# A nanobody against a plasmid stabilization system protein

The target was a plasmid stabilization system protein from Cyanophyceae.

Target sequence: MTYKVLITPEAELDLEDAYNWYEQQIMGLGSEFIRVVDASFSAIQRNLFACPNIHQQVRKKLIRKFPYGLLYIIDDVRRYRVFGL

Starting nanobody, numbered sequentially along the chain: QVQLVESGGGLVQAGDSLRLSCAASGRTFRIYNMGWFRQAPGKERERVASISPDARYTDYADSVKGRFTISRDNAKRTLYLQMNTLKPEDTAVYYCAAFFVSINGYWGQGTQVTVSS

This is the structural model for those sequences.
Amino acid sequence: MTYKVLITPEAELDLEDAYNWYEQQIMGLGSEFIRVVDASFSAIQRNLFACPNIHQQVRKKLIRKFPYGLLYIIDDVRRYRVFGL
Amino acid sequence: QVQLVESGGGLVQAGDSLRLSCAASGRTFRIYNMGWFRQAPGKERERVASISPDARYTDYADSVKGRFTISRDNAKRTLYLQMNTLKPEDTAVYYCAAFFVSINGYWGQGTQVTVSS
């Protein structure tokens, strides 16, 4: 069973801003952040409805080790849209 | 959004070297794993090499290990594949990709590499 993900341009910019900030703090920390974000994508895909709604249809998946959450909505049972951190 | 354009392909002889480039446009280059994939006529597409966002982790298919080197220049938004000691079995269309492990990403249109004996 494969879920399709759409990452909005705004979410991509948020991810890049965070990556650059962490990389400026410690070399390699930005890459660790991205690895943890990638793991969060996997977790969402395993169970789209596991994370609670925080406002209307918006759900938030907390990212391990970092003070961020992925904001997403479910378009249908096979697709979700990540629109921010 | 990332758009990818490969270049550097061509016709070469066995034993020659060739360097492929992949120019990325768009703001969000640095967050992606990058990779080279290839597809020969009538065969499934296969991974050739991949590189992490900070270039610290690389991986290679067994068939190219020791001959090919993947690298990236994040400032120039460019991915490279140095191909040494080319063999006829390396003949394929080579594709540049930007991806997350869990999510399909962006693909270039491909560049042809042909290695004759």
């Amino acid at each position: 069973m494969t879920y399709k993900v759409l990452i909005t341009p705004e979410a991509e910019l948020d991810l890049e801003d965070a990556y650059n900030w962490y990389e400026q703090q410690i070399m390699g920390l930005g890459s660790e952040f991205i690895r943890v974000v990638d793991a969060s994508f996997s977790a969402i895909q395993r169970n789209l409805f596991a994370c609670p709604n925080i406002h209307q249809q918006v759900r938030k998946k907390l990212i391990r080790k970092f003070p961020y959450g992925l904001l997403y909505i479910i378009d249908d049972v096979r697709r979700y849209r990540v629109f921010g951190l | 959004q990332v758009q990818l354009v490969e270049s550097g392909g061509g016709l070469v002889q066995a034993g020659d070297s060739l360097r492929l480039s992949c120019a990325a446009s768009g703001r969000t280059f640095r967050i992606y794993n990058m990779g080279w994939f290839r597809q020969a006529p009538g065969k499934e597409r296969e991974r050739v090499a991949s590189i992490s966002p900070d270039a610290r982790y690389t991986d290679y298919a067994d068939s190219v290990k020791g001959r090919f080197t993947i690298s990236r220049d994040n400032a120039k938004r460019t991915l490279y594949l140095q191909m040494n000691t080319l063999k006829p079995e390396d003949t394929a269309v080579y594709y540049c990709a930007a991806f997350f492990v869990s999510i399909n990403g962006y693909w270039g249109q491909g560049t042809q590499v042909t290695v004759s004996s």

All structures and binding effects described here were computed, and none came from measurement.

## CDR2 and CDR3 along the target's helices

Consider R56F+F100Y+S102K, which worsened predicted binding relative to the template (the best design so far, initially the starting nanobody). The binder's F100 had rested against target I7, I34, D38 and F41, and its S102 had hydrogen-bonded to target D38 and S42. R56, in CDR2, had only grazed the target. The mutant could not be placed reliably, leaving the cause unresolved.

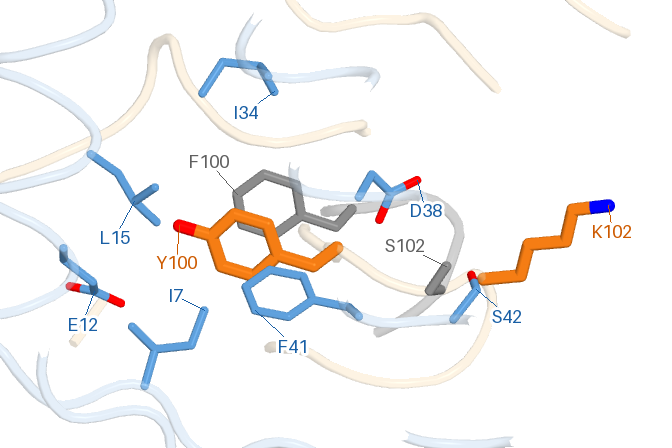
F100Y and S102K near target I7, D38, F41 and S42, with old side chains gray, new ones orange and target residues blue. Dashes in these pictures mark polar contacts in a single prediction; only those that persist from model to model count as bonds in the text.

For P53W+D54S, predicted binding was far lower. In CDR2, P53 had touched target Y19, and D54 had hydrogen-bonded to target S31. No dependable complex emerged, though tryptophan may have been too bulky.

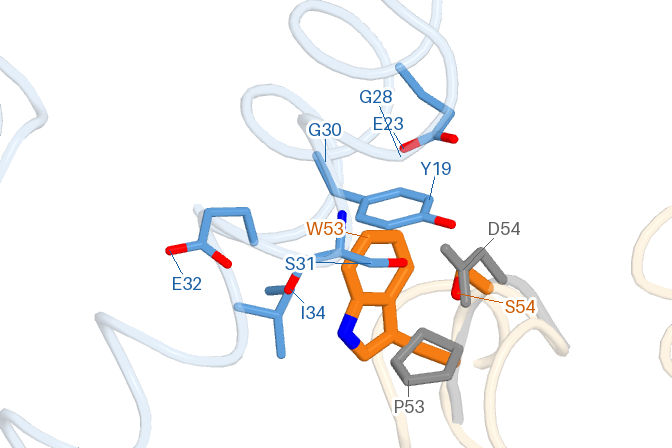
P53W and D54S overlaid on the template's pose, near target Y19, E23 and S31.

The effect of P53I+F100H+S102G on modelled engagement was negligible, and the template was retained. The binder's I53 reached target S31 and I34 as well as Y19. H100 traded contact with target I7 and I34 for a hydrogen bond to D38, while G102 gave up serine's bonds and met target Q45 through its backbone. Gains and losses apparently balanced.

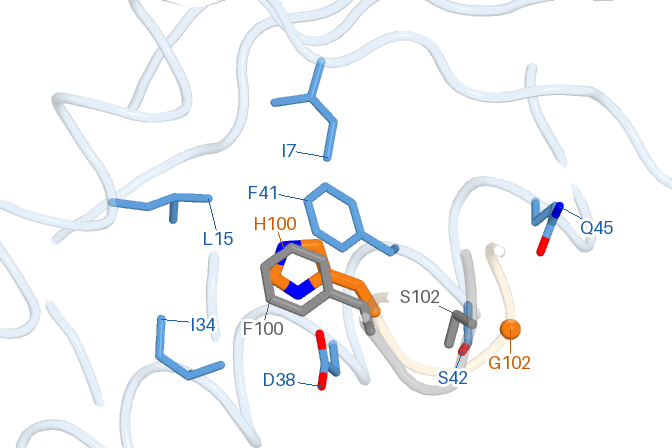
F100H and S102G near target D38, F41, S42 and Q45.

F100E+I103M greatly weakened predicted binding. Both original CDR3 side chains had lain against target I7 and F41. The mutant's placement was uncertain, but a carboxylate would plausibly suit neither that nonpolar patch nor the adjacent target D38.

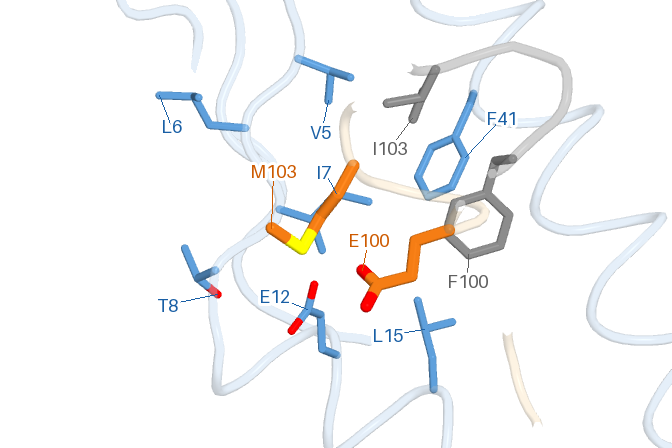
F100E and I103M overlaid on the template's pose, near target V5, I7 and F41.

For Y32L+F100R, computed binding was lower. Leucine removed the CDR1 hydroxyl that had bonded to target E12, and arginine put a charge in place of the binder's F100 ring. Without a trustworthy structure, the two effects could not be separated.

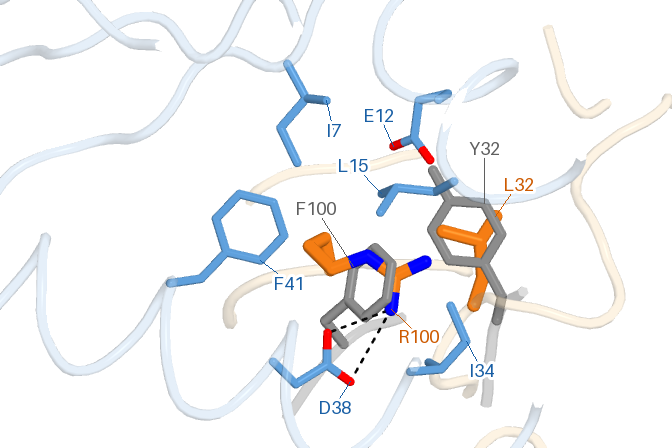
Y32L and F100R near target I7, E12, D38 and F41.

With V101R+S102A+N104D, modelled engagement improved, and this mutant became the template. The binder's R101 kept valine's backbone hydrogen bond to target D38 and added a salt bridge to it. A102 exchanged serine's polar contacts for a seat against target F41 and Q45, while D104 made no lasting contact. Binder N33 also bonded to D38. Charge pairing probably helped, although no replacement was tested alone.

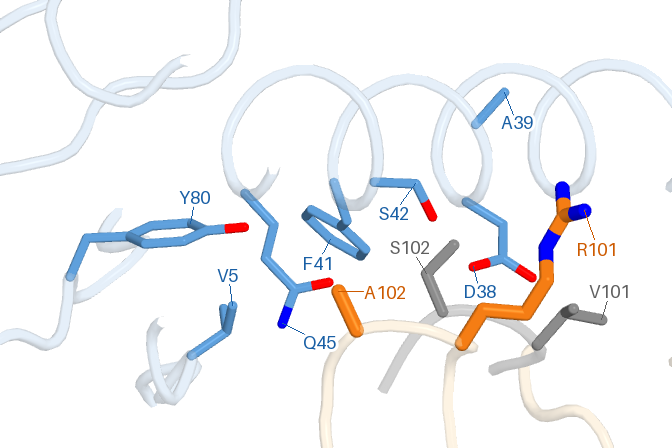
V101R and S102A near target D38, F41, S42 and Q45.

## CDR1 and the target's N-terminal strand and helix

Consider N33R+I103L, which weakened predicted binding. In CDR1, R33 lost asparagine's hydrogen bond to target D38, and the salt bridge from binder R101 also disappeared. L103 still touched target V5 and F41 but no longer I7. Disruption around D38 was a likely contributor.

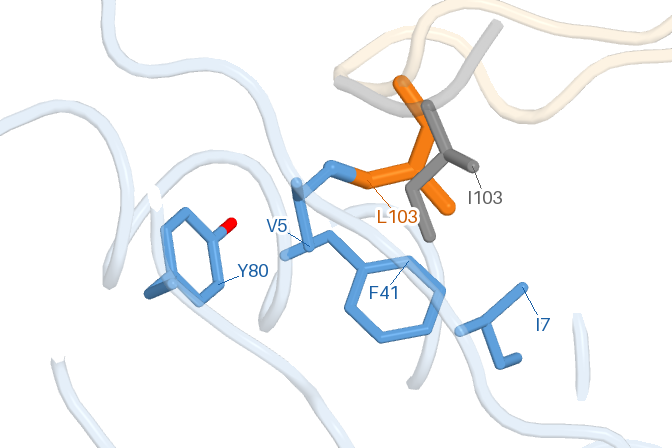
I103L near target V5, I7 and F41.

For R30Y+I103S, predicted binding was higher, and both replacements entered the template. The binder's R30 had merely brushed target Y19, whereas Y30 lay against it and hydrogen-bonded to target E16 and N20. S103 surrendered most of isoleucine's contacts, but its neighbour A102 formed a backbone-to-backbone hydrogen bond with target V5. The smaller side chain may have let CDR3 approach that strand.

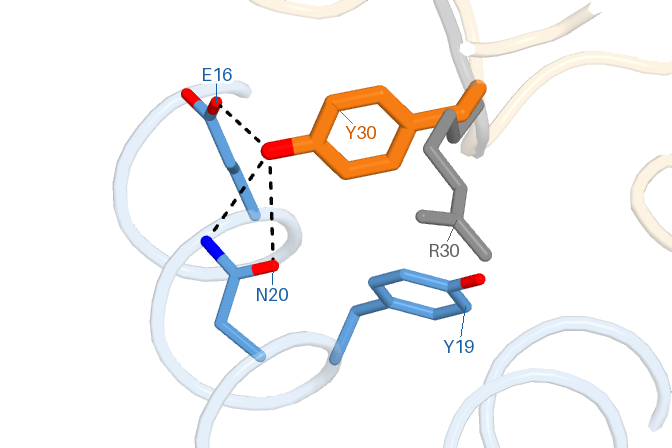
R30Y near target E16, Y19 and N20.

T28Y+D54M+R101K reduced modelled engagement and was set aside. The binder's Y28 added contact with target L13, but M54 lost the salt bridge that D54 had by then formed with target R35. K101, though still positive, did not reproduce arginine's bridge to target D38, and binder D104 lost one to target R79. The added nonpolar contact apparently could not repay those losses.

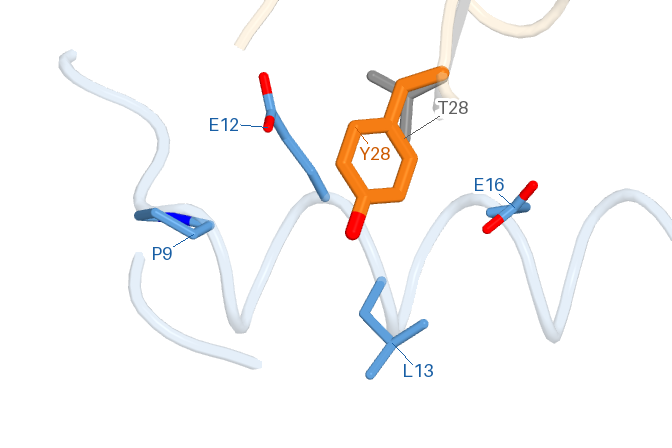
T28Y near target E12, L13 and E16.

Consider S103T, which worsened predicted binding. Threonine touched target V5 and I7 more fully than serine had, yet the bridges from binder D54 to target R35 and binder D104 to target R79 vanished. The extra methyl group may have shifted the whole nanobody, so more local contact did not mean a better interface.

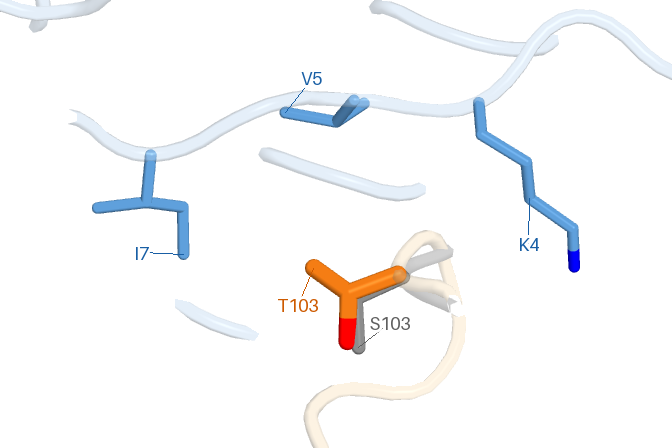
S103T near target K4, V5 and I7.

## The target surface from Y19 to R35

For Y57S, predicted binding was steady, and the template kept its tyrosine. This CDR2 ring had leaned on target R35, which serine did not reach. Binder R56 also ceased to lie near that like charge, so relief of repulsion may have offset a modest loss.

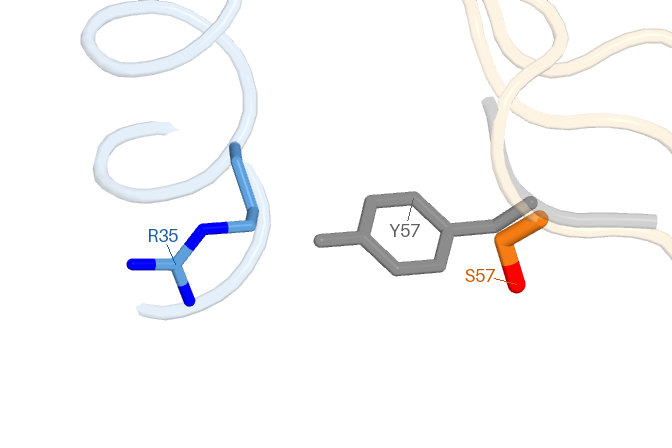
Y57S near target R35.

I31L improved modelled engagement and was carried forward. In CDR1, leucine preserved isoleucine's contacts with target L15, Y19 and I34 and extended to E16. Binder T28 gained a hydrogen bond to target E12, while binder Y30 and Y106 lost theirs to target N20 and E12, respectively. Since the side chains are isomers, shape probably mattered, with leucine's more distant branch fitting better between the helices.

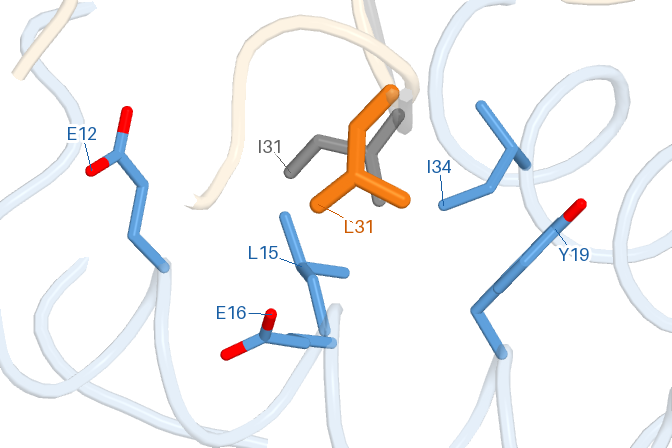
I31L near target L15, E16, Y19 and I34.

Consider D54K, which sharply worsened predicted binding. The binder's aspartate had touched target S31 and paired with target R35. No reliable arrangement was found for lysine, but this lone replacement suggested that attraction had become repulsion. The earlier serine and methionine mutants had also removed the negative charge and fared poorly.

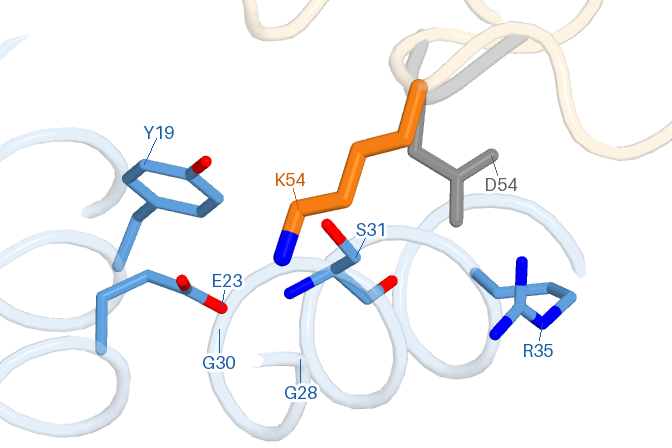
D54K overlaid on the template's pose, near target E23, S31 and R35.

## CDR3 beside the target's strand and helix

For D104S+Y106G, computed binding was much lower, with no credible complex. The binder's D104 had lain against target K4, while Y106 had only skimmed target E12. Such light contacts did not explain so large a loss, though glycine may have loosened the base of CDR3.

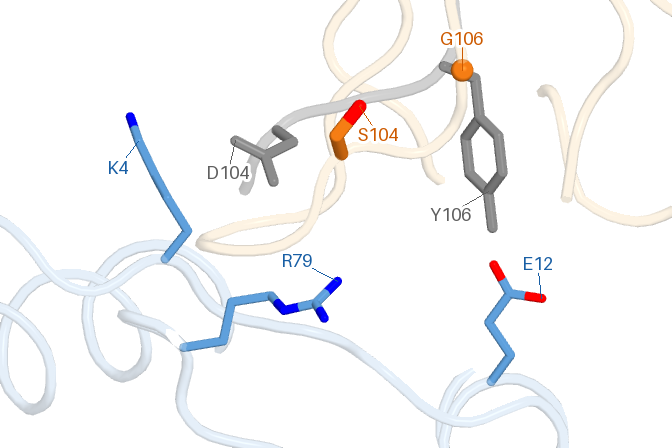
D104S and Y106G overlaid on the template's pose, near target K4, E12 and R79.

A102D reduced modelled engagement severely. The binder's alanine had nestled among target V5, F41 and Q45, with its backbone bonded to V5. The mutant's position was uncertain, but this snug site presumably could not accept a larger, charged group close to target D38.

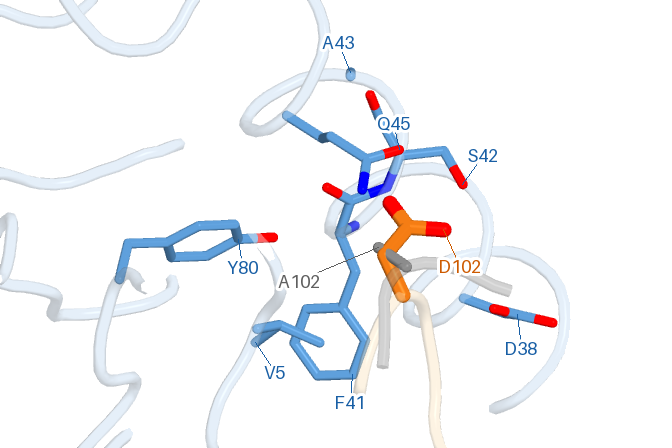
A102D overlaid on the template's pose, near target V5, D38, F41 and Q45.

Consider R56L+A102H+S103F, which greatly weakened predicted binding. The binder's H102 hydrogen-bonded to target S42 and Q45 but lost contact with F41 and the backbone bond to V5. Neither L56 nor F103 engaged the target consistently. Bulk in CDR3 probably pushed it off the strand, outweighing any benefit of removing R56 from beside target R35.

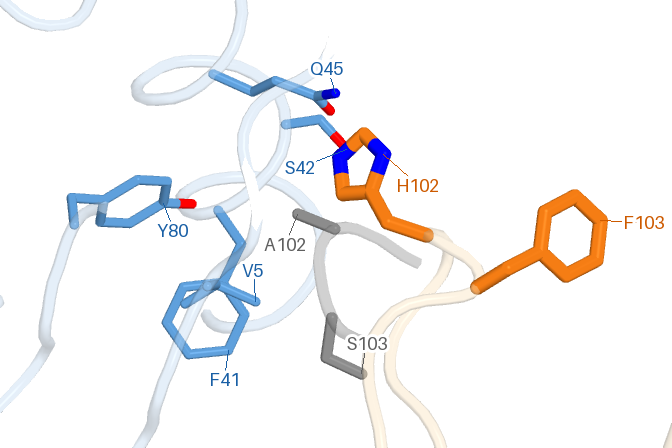
A102H and S103F near target V5, F41, S42 and Q45.

For T28R+F100H+A102H, predicted binding was far lower, and the template stood. The replacements removed binder T28, which had hydrogen-bonded to target E12, and altered both CDR3 residues touching target F41. No dependable structure resulted. H100 had been tolerated alongside G102, so suspicion fell on H102, although R28 could not be excluded.

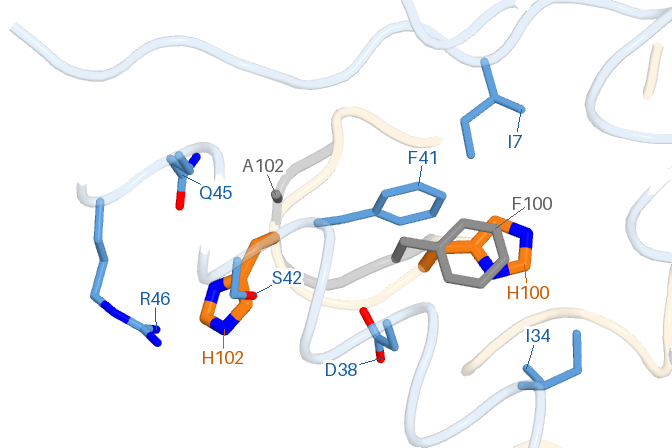
F100H and A102H overlaid on the template's pose, near target I7, D38, F41 and Q45.

## The assembled interface

The best design carried R30Y+I31L+V101R+S102A+I103S+N104D. Its interface was modelled with confidence, and its predicted binding far exceeded that of the starting nanobody.

Final sequence: QVQLVESGGGLVQAGDSLRLSCAASGRTFYLYNMGWFRQAPGKERERVASISPDARYTDYADSVKGRFTISRDNAKRTLYLQMNTLKPEDTAVYYCAAFFRASDGYWGQGTQVTVSS

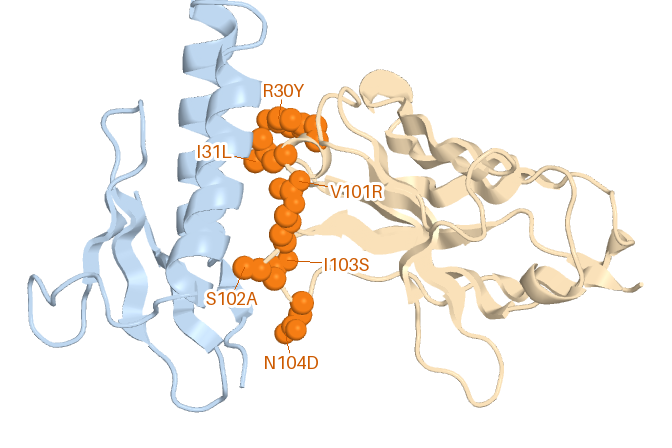
The final complex, with the target pale blue, the binder pale orange and side chains that differ from the start as orange spheres.

In CDR1, the predictions favored leucine at binder position 31, against target L15, Y19 and I34. Around it lay hydrogen-bonding side chains: binder T28 and Y32 for target E12, Y30 for E16, and N33 for D38. In CDR2, they favored an acidic residue at 54 opposite target R35, whereas the ring at 57 was dispensable.

In CDR3, the preferred combination was phenylalanine at 100 against target I7 and F41, arginine at 101 paired with target D38, and small residues at 102 and 103 that let the backbone meet target V5. Binder D104 lay beside target K4, though its own contribution was never isolated. The predictions argued against lysine at 54, a charge at 100, bulk or charge at 102, and even slight enlargement of S103 once CDR3 had settled against the strand.